# Side-chain changes in a minibinder against a DUF3768 domain-containing protein

Target, a DUF3768 domain-containing protein from Phyllobacteriaceae: MLDENLVKIRQLNDDLRIRRLGGTIVITAGIAGLGASAVTKTIAAIAAFDAFTPENDPNGEHDCAVMTVDGVKIIWKIDYYDLKRQFLSPDASDRNVTSRVMTVMRADEY

Starting design, a 92-residue minibinder: MPLTVAELFRAARSLAAEHGYTFRLQRILDKYRAFVYAKANGELAAKVGPADDLEELAEALAEALHEELGISVEEFRRRLEETRRELRRRRQ

The two are predicted to dock like this:
Amino acid sequence: MLDENLVKIRQLNDDLRIRRLGGTIVITAGIAGLGASAVTKTIAAIAAFDAFTPENDPNGEHDCAVMTVDGVKIIWKIDYYDLKRQFLSPDASDRNVTSRVMTVMRADEY
Amino acid sequence: MPLTVAELFRAARSLAAEHGYTFRLQRILDKYRAFVYAKANGELAAKVGPADDLEELAEALAEALHEELGISVEEFRRRLEETRRELRRRRQ
């Protein structure tokens, strides 16, 4: 039942989230303001997240979630841009045409 | 039976693809949003929501697909019905 492109996109997203490979991780001022130790812990918690469901992951791509880290509700979200970061990537499964960016933010910044 | 994420996503993705669009569905902080992008250049063609539930989102999506992309509401509803029957048959 899995689309071959979906499997590739999911793996590329997981590589960025878990291994910090193949893209850029950006934090918001709200996350940075938690302090360096809390930021490190948040990134580690995002890497460990595995509670995807059809309801919270409708595309099946592992591209975003809401979670709580030490009482702080956060959102992380991976966007697939074209190389100019202007529009949606022409092919999110192809790293050569995609600028993949994971943004980490507090839920109240969303 | 209430509308499911799989039913809406599959119907909308399939219909959008036939017309040259990429469909994405998002649920964040208990709000549903849908996004439709032109495959030719990646431009956002429609943004739908936020909605509290999938029936509300589906109504807004039907209107957006009609108004922005020219896809009839009846065509969307038919595709949704067909997809619901198909997915329910597979679960049995």

The site includes an acidic target loop running from Pro54 to Asp63, a largely nonpolar patch around Cys64, Val66, Ile75 and Tyr110, and a loop bearing Phe87 and Leu88. The binder meets it mainly through strand 1, supported by helix 1, strand 2 and nearby loops.

All structures here are computed, so every effect on binding is a prediction and not a measurement. Each step is compared with the baseline, the best design up to that point.

## Step 1: p.Leu25Phe + p.Tyr37Phe

The pair p.Leu25Phe + p.Tyr37Phe is expected to reduce affinity sharply and is dropped. In the baseline, binder Leu25 on strand 1 rests against target Pro58, and Tyr37 on strand 2 against target Leu88. The mutant cannot be placed reliably on the target, so its contacts cannot show whether the added bulk or the lost hydroxyl is responsible.

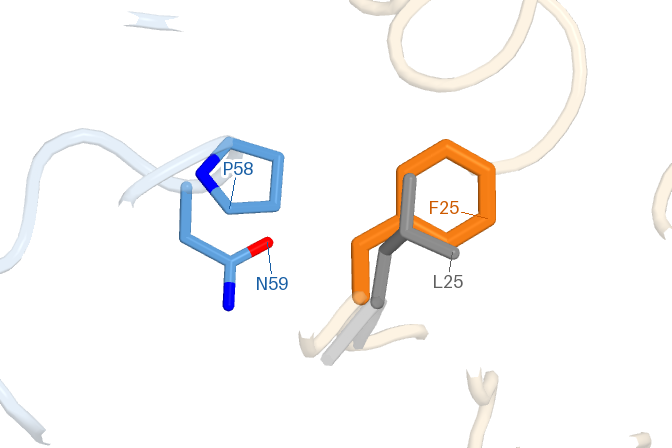
Close-up of p.Leu25Phe, with the old side chain gray, the new one orange, and target Pro58 and Asn59 blue. Here and below, any dashes link polar atoms that lie close in one sampled model; a bond that most other predictions lack is treated as absent in the text.

## Step 2: p.Arg24Lys

With p.Arg24Lys, affinity is expected to fall, so arginine stays. On strand 1, Arg24 forms salt bridges with target Glu61 and Asp63, whereas lysine reaches only Asp63. Binder Val5 and Tyr32 also lose target Glu55, and binder Thr22 loses target Leu88. Since the charge is unchanged, the broad guanidinium group probably matters for spanning the acids.

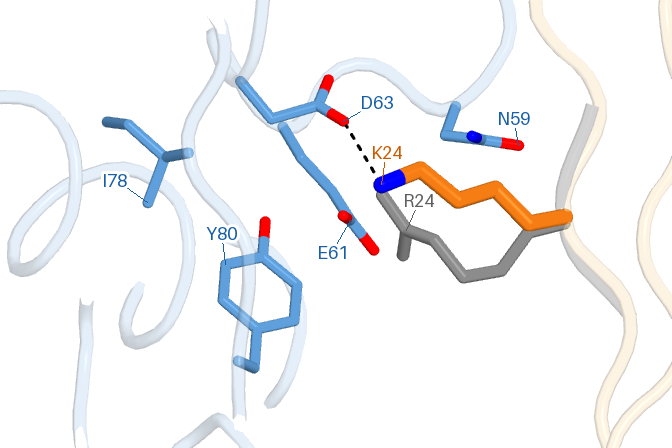
The p.Arg24Lys site with target Glu61, Asp63 and Tyr80.

## Step 3: p.Arg13Lys + p.Arg27Asn

Together, p.Arg13Lys + p.Arg27Asn are expected to enhance affinity, and both enter the baseline. Arg27 on strand 1 only grazes target Glu55, Asn56 and Pro58, while the shorter asparagine settles against Glu55 and hydrogen-bonds to its backbone. Position 13 in helix 1 goes from no stable contact to a marginal one with target Asp3. The contacts point to Asn27, although neither mutation is tested alone.

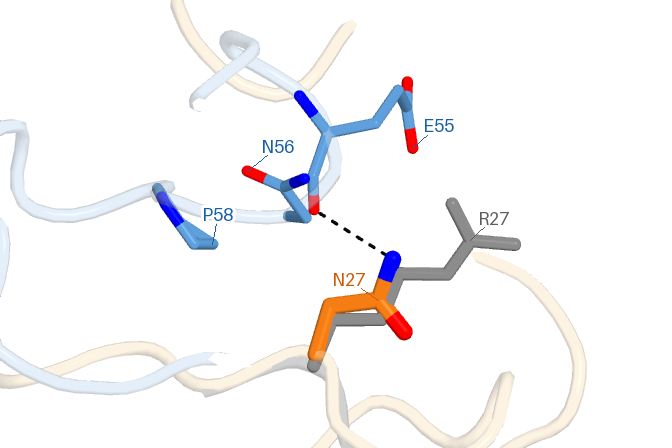
View of p.Arg27Asn beside target Glu55, Asn56 and Pro58.

## Step 4: p.Ala6Thr

The mutation p.Ala6Thr is expected to enhance affinity and is carried forward. Ala6 in helix 1 has no persistent target partner, and the larger threonine just reaches target Pro54. So faint a contact does not fully explain the gain.

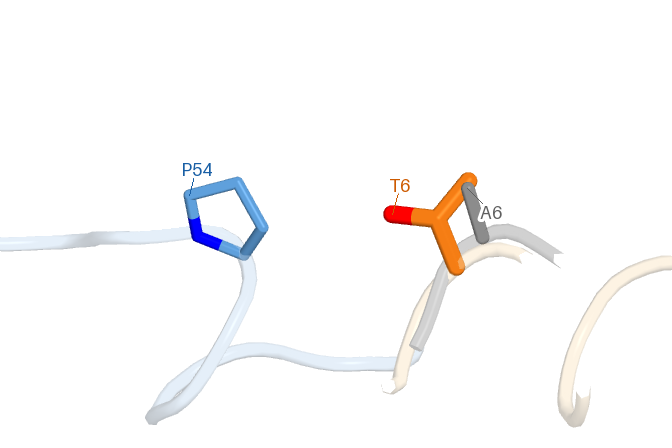
Close-up of p.Ala6Thr with target Pro54.

## Step 5: p.Leu25Ile + p.Asn27Arg

A large reduction in affinity is expected from p.Leu25Ile + p.Asn27Arg, and the baseline stands. Isoleucine preserves leucine's packing against target Pro58 and its backbone hydrogen bond to Asn59. Binder Asn27, which by now hydrogen-bonds to the backbone and side chain of target Glu55, gives way to an arginine that forms a salt bridge there. Charge pairing may be a poor substitute for those bonds, but isoleucine's branching could also contribute.

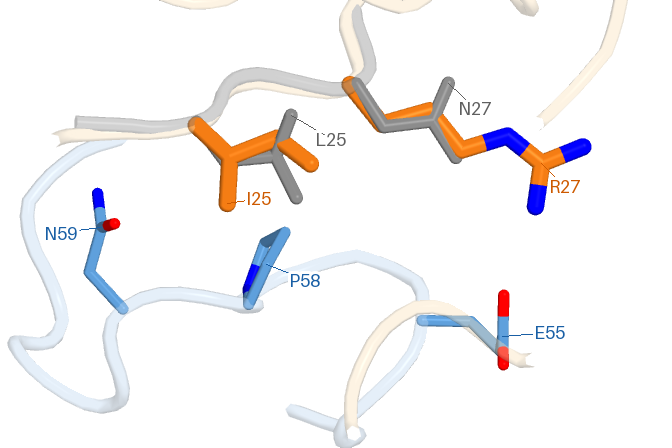
The p.Leu25Ile and p.Asn27Arg sites with target Glu55, Pro58 and Asn59.

## Step 6: p.Gln26Tyr

Affinity is expected to rise with p.Gln26Tyr, which joins the baseline. This strand 1 position gives up a hydrogen bond to target Tyr110 and instead lies against target Cys64 and Lys77. The aromatic ring plausibly buries enough nonpolar surface, including lysine's carbon chain, to outweigh the lost bond.

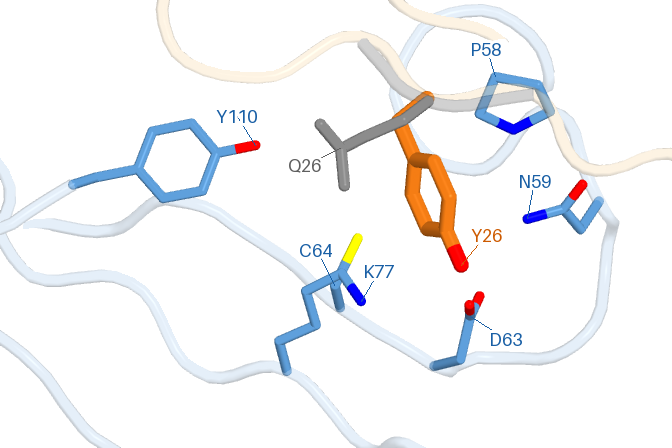
View of p.Gln26Tyr among target Cys64, Lys77 and Tyr110.

## Step 7: p.Phe9Ala + p.Ile28Lys

Combining p.Phe9Ala + p.Ile28Lys is expected to reduce affinity greatly, so neither is kept. Phe9 in helix 1 covers target Pro58 and Asn59, whereas alanine scarcely reaches Pro58. Ile28 on strand 1 sits against target Cys64 and Tyr110. Lysine retains these, adds Ala65, Val66 and Ile75, and hydrogen-bonds to the Asn56 backbone.

Meanwhile, binder Tyr26 loses target Cys64, and binder Leu29 loses target Ile75. Placing a charge in this nonpolar patch may cost more than the new contacts return, on top of any cost of removing the ring.

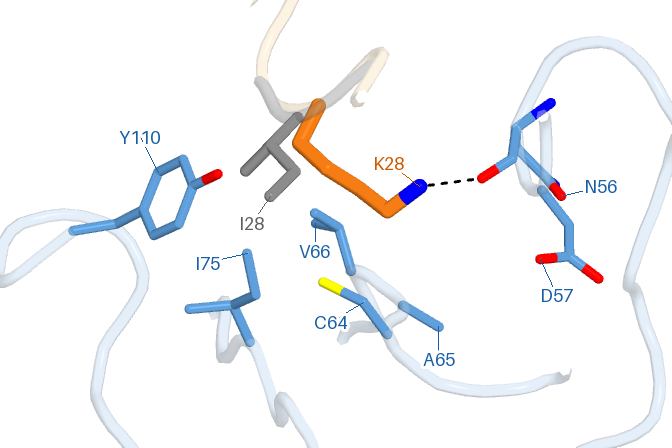
Close-up of p.Ile28Lys with target Asn56, Cys64, Val66, Ile75 and Tyr110.

## Step 8: p.Phe9Met

Expected affinity is essentially unchanged by p.Phe9Met, and the baseline keeps phenylalanine. Methionine covers target Pro58 and Asn59 as the ring does, suggesting that nonpolar bulk is sufficient here.

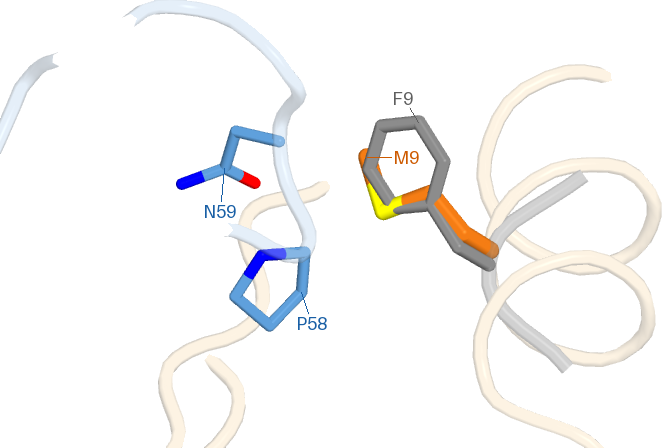
The p.Phe9Met site with target Pro58 and Asn59.

## Step 9: p.Arg10Leu + p.Tyr37Ile

The combination p.Arg10Leu + p.Tyr37Ile is expected to reduce affinity severely and is discarded. Beforehand, Arg10 in helix 1 only brushes target Met1, while Tyr37 leans on target Leu88. No dependable binding arrangement emerges for the mutant. Replacement of Tyr37 is shared with step 1, which makes it a suspect without isolating it.

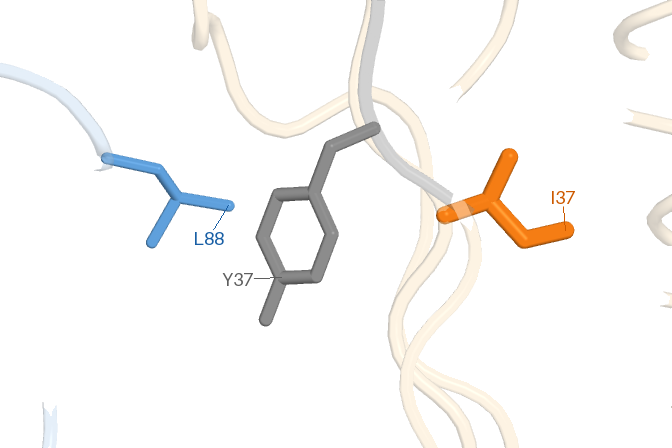
View of p.Tyr37Ile with target Leu88.

## Step 10: p.Val5Thr + p.Arg33Leu

Little change in affinity is expected from p.Val5Thr + p.Arg33Leu, and the pair is not adopted. In helix 1, threonine keeps valine's contacts with target Glu55 and Pro58, adding hydrogen bonds to Glu55 and the Pro54 backbone. On strand 2, leucine loses most of arginine's contact with target Tyr110. The effects may cancel, or both may be small.

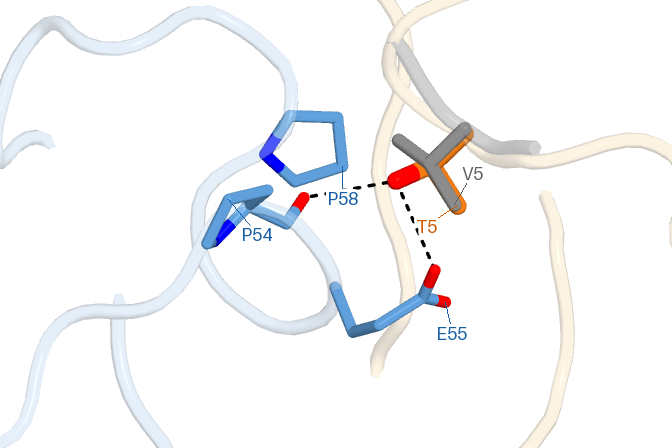
Close-up of p.Val5Thr with target Pro54, Glu55 and Pro58.

## Step 11: p.Phe9Ala

On its own, p.Phe9Ala is expected to reduce affinity, so Phe9 remains. Alanine loses target Asn59 and hardly meets Pro58, consistent with a need for bulk. The loss is milder than in step 7, implying that p.Ile28Lys adds a penalty there.

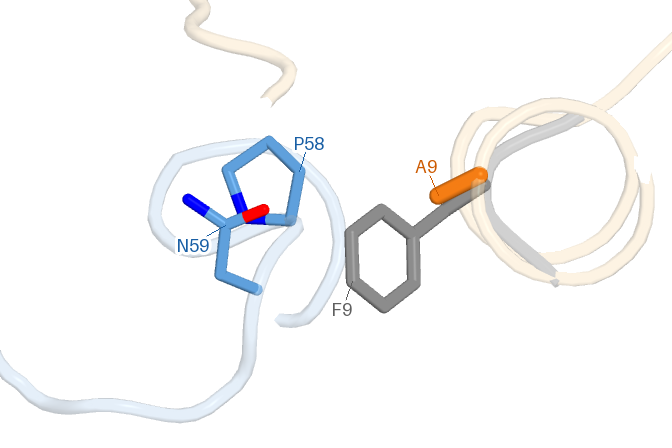
The p.Phe9Ala site with target Pro58 and Asn59.

## Step 12: p.Glu43Arg + p.Arg90Glu

The charge reversals p.Glu43Arg + p.Arg90Glu are expected to leave affinity about level and are not retained. Binder loop position 43 lies against target Phe87 with either charge, probably through the side chain's carbon stem. Position 90 in helix 3 loses only a glancing contact with target Met1.

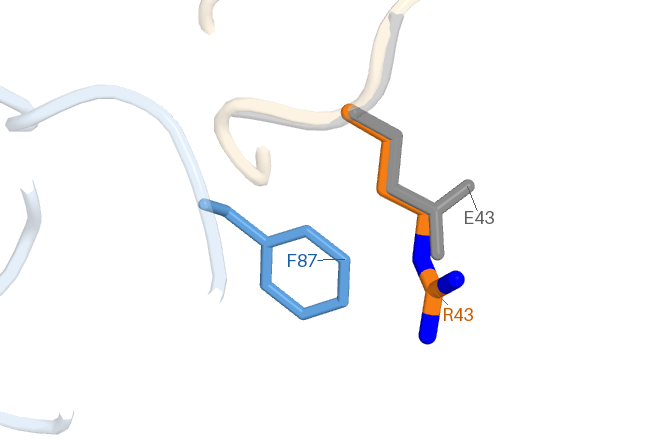
View of p.Glu43Arg beside target Phe87.

## Step 13: p.Tyr37Phe + p.Glu43Asp

Affinity is expected to drop steeply with p.Tyr37Phe + p.Glu43Asp, leaving the baseline as it is. The original residues contact target Leu88 and Phe87, respectively, but the mutant's placement is too uncertain to compare. Again a Tyr37 substitution accompanies this result. Its hydroxyl may matter, although the baseline contacts do not show why, and the shorter Asp43 could share the blame.

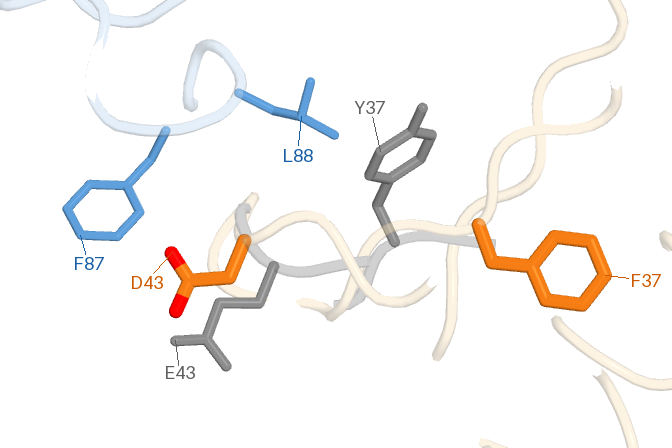
The p.Tyr37Phe and p.Glu43Asp sites with target Phe87 and Leu88.

## Step 14: p.Leu25Ala

The truncation p.Leu25Ala is expected to reduce affinity and is set aside. The backbone hydrogen bond to target Asn59 survives, but packing against Pro58 disappears. Binder Phe9 also loses Asn59, while binder Arg24 gains target Tyr80. Leucine thus appears to cover the proline and help seat neighboring side chains.

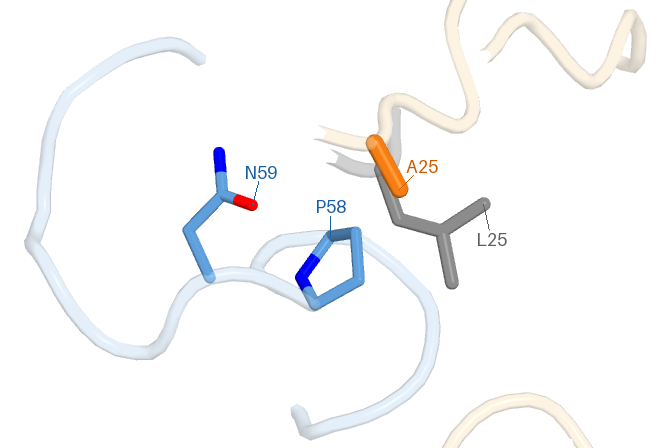
Close-up of p.Leu25Ala with target Pro58 and Asn59.

## Step 15: p.Arg24Ser + p.Gly42Tyr

For p.Arg24Ser + p.Gly42Tyr, the expected reduction in affinity is large, and neither mutation is kept. Serine forfeits the salt bridges to target Glu61 and Asp63 and merely skims Asn59. In the binder loop, Gly42 makes a main-chain hydrogen bond with target Leu88, which tyrosine exchanges for contact with Pro90.

Binder Thr22 and Glu43 also lose target Leu88 and Phe87, and a new hydrogen bond from binder Tyr26 to target Asp63 does not compensate. Disturbing both target loops at once may explain the size of the loss.

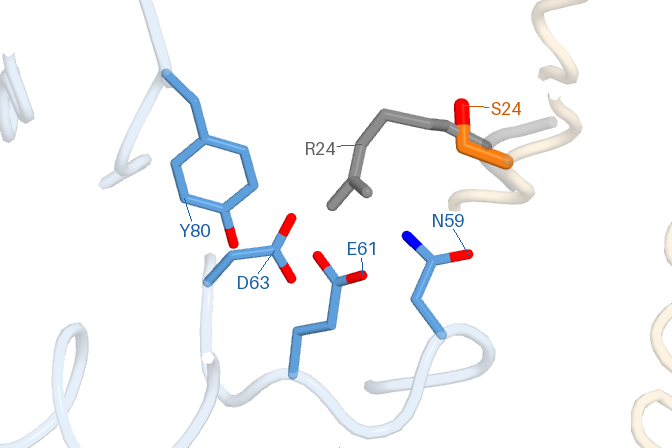
View of p.Arg24Ser with target Asn59, Glu61 and Asp63.

## Step 16: p.Thr22Lys

No appreciable change in affinity is expected from p.Thr22Lys, so threonine stays. Lysine on strand 1 maintains the contact with target Leu88 and adds hydrogen bonds to the backbone of Ser89 and Pro90, while binder Arg24 gains target Asn59. The cost of ordering and desolvating a flexible lysine may offset these additions.

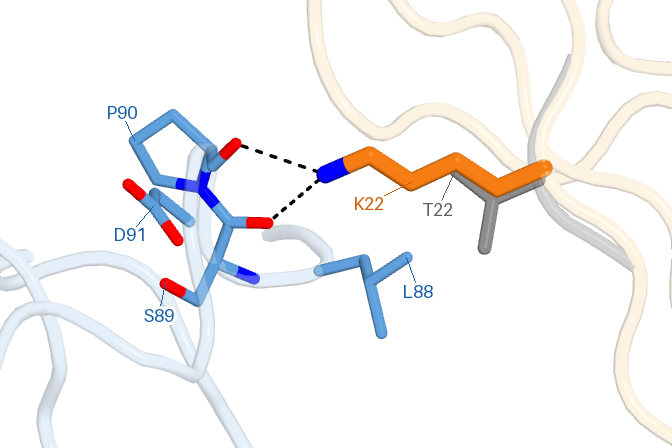
The p.Thr22Lys site with target Leu88, Ser89 and Pro90.

## Final design: p.Ala6Thr + p.Arg13Lys + p.Gln26Tyr + p.Arg27Asn

The best design is the baseline reached in step 6. Its modelled interface is confident, and its predicted affinity is far higher than that of the starting design.

Final sequence: MPLTVTELFRAAKSLAAEHGYTFRLYNILDKYRAFVYAKANGELAAKVGPADDLEELAEALAEALHEELGISVEEFRRRLEETRRELRRRRQ

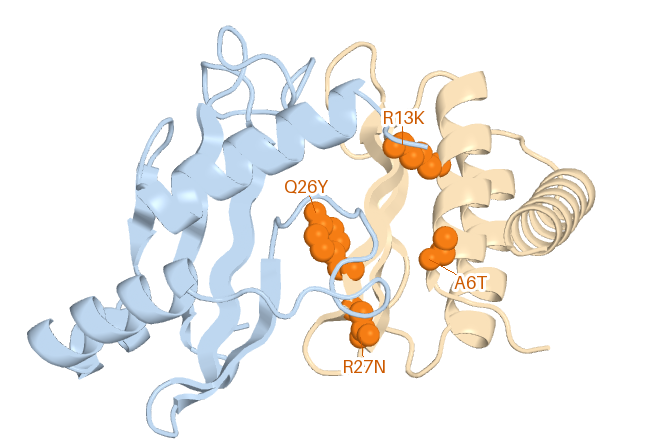
The whole final complex, with the target pale blue, the binder pale orange and the side chains that differ from the start as orange spheres.

## What this target wants from a binder

The predictions favor an interface carried by binder strand 1. Arginine at 24 spans target Glu61 and Asp63, leucine at 25 covers Pro58, and tyrosine at 26 lies on Cys64 and Lys77. A short hydrogen-bonding residue at 27 appears to suit target Glu55, though the evidence comes from paired mutations. Nonpolar Ile28 and the untested Leu29 occupy the patch around target Tyr110.

In helix 1, the models favor threonine at 6 and a large nonpolar residue, phenylalanine or methionine, at 9. Near target Leu88, they support retaining binder Tyr37 and Gly42, although neither is changed alone.

The changes to avoid are shrinking binder positions 9 or 25, replacing Arg24 even with lysine, and putting lysine at 28. Positions 5, 22, 33, 43 and 90 tolerate the substitutions tried, but the variants with extra hydrogen bonds at 5 or 22 bring no predicted gain.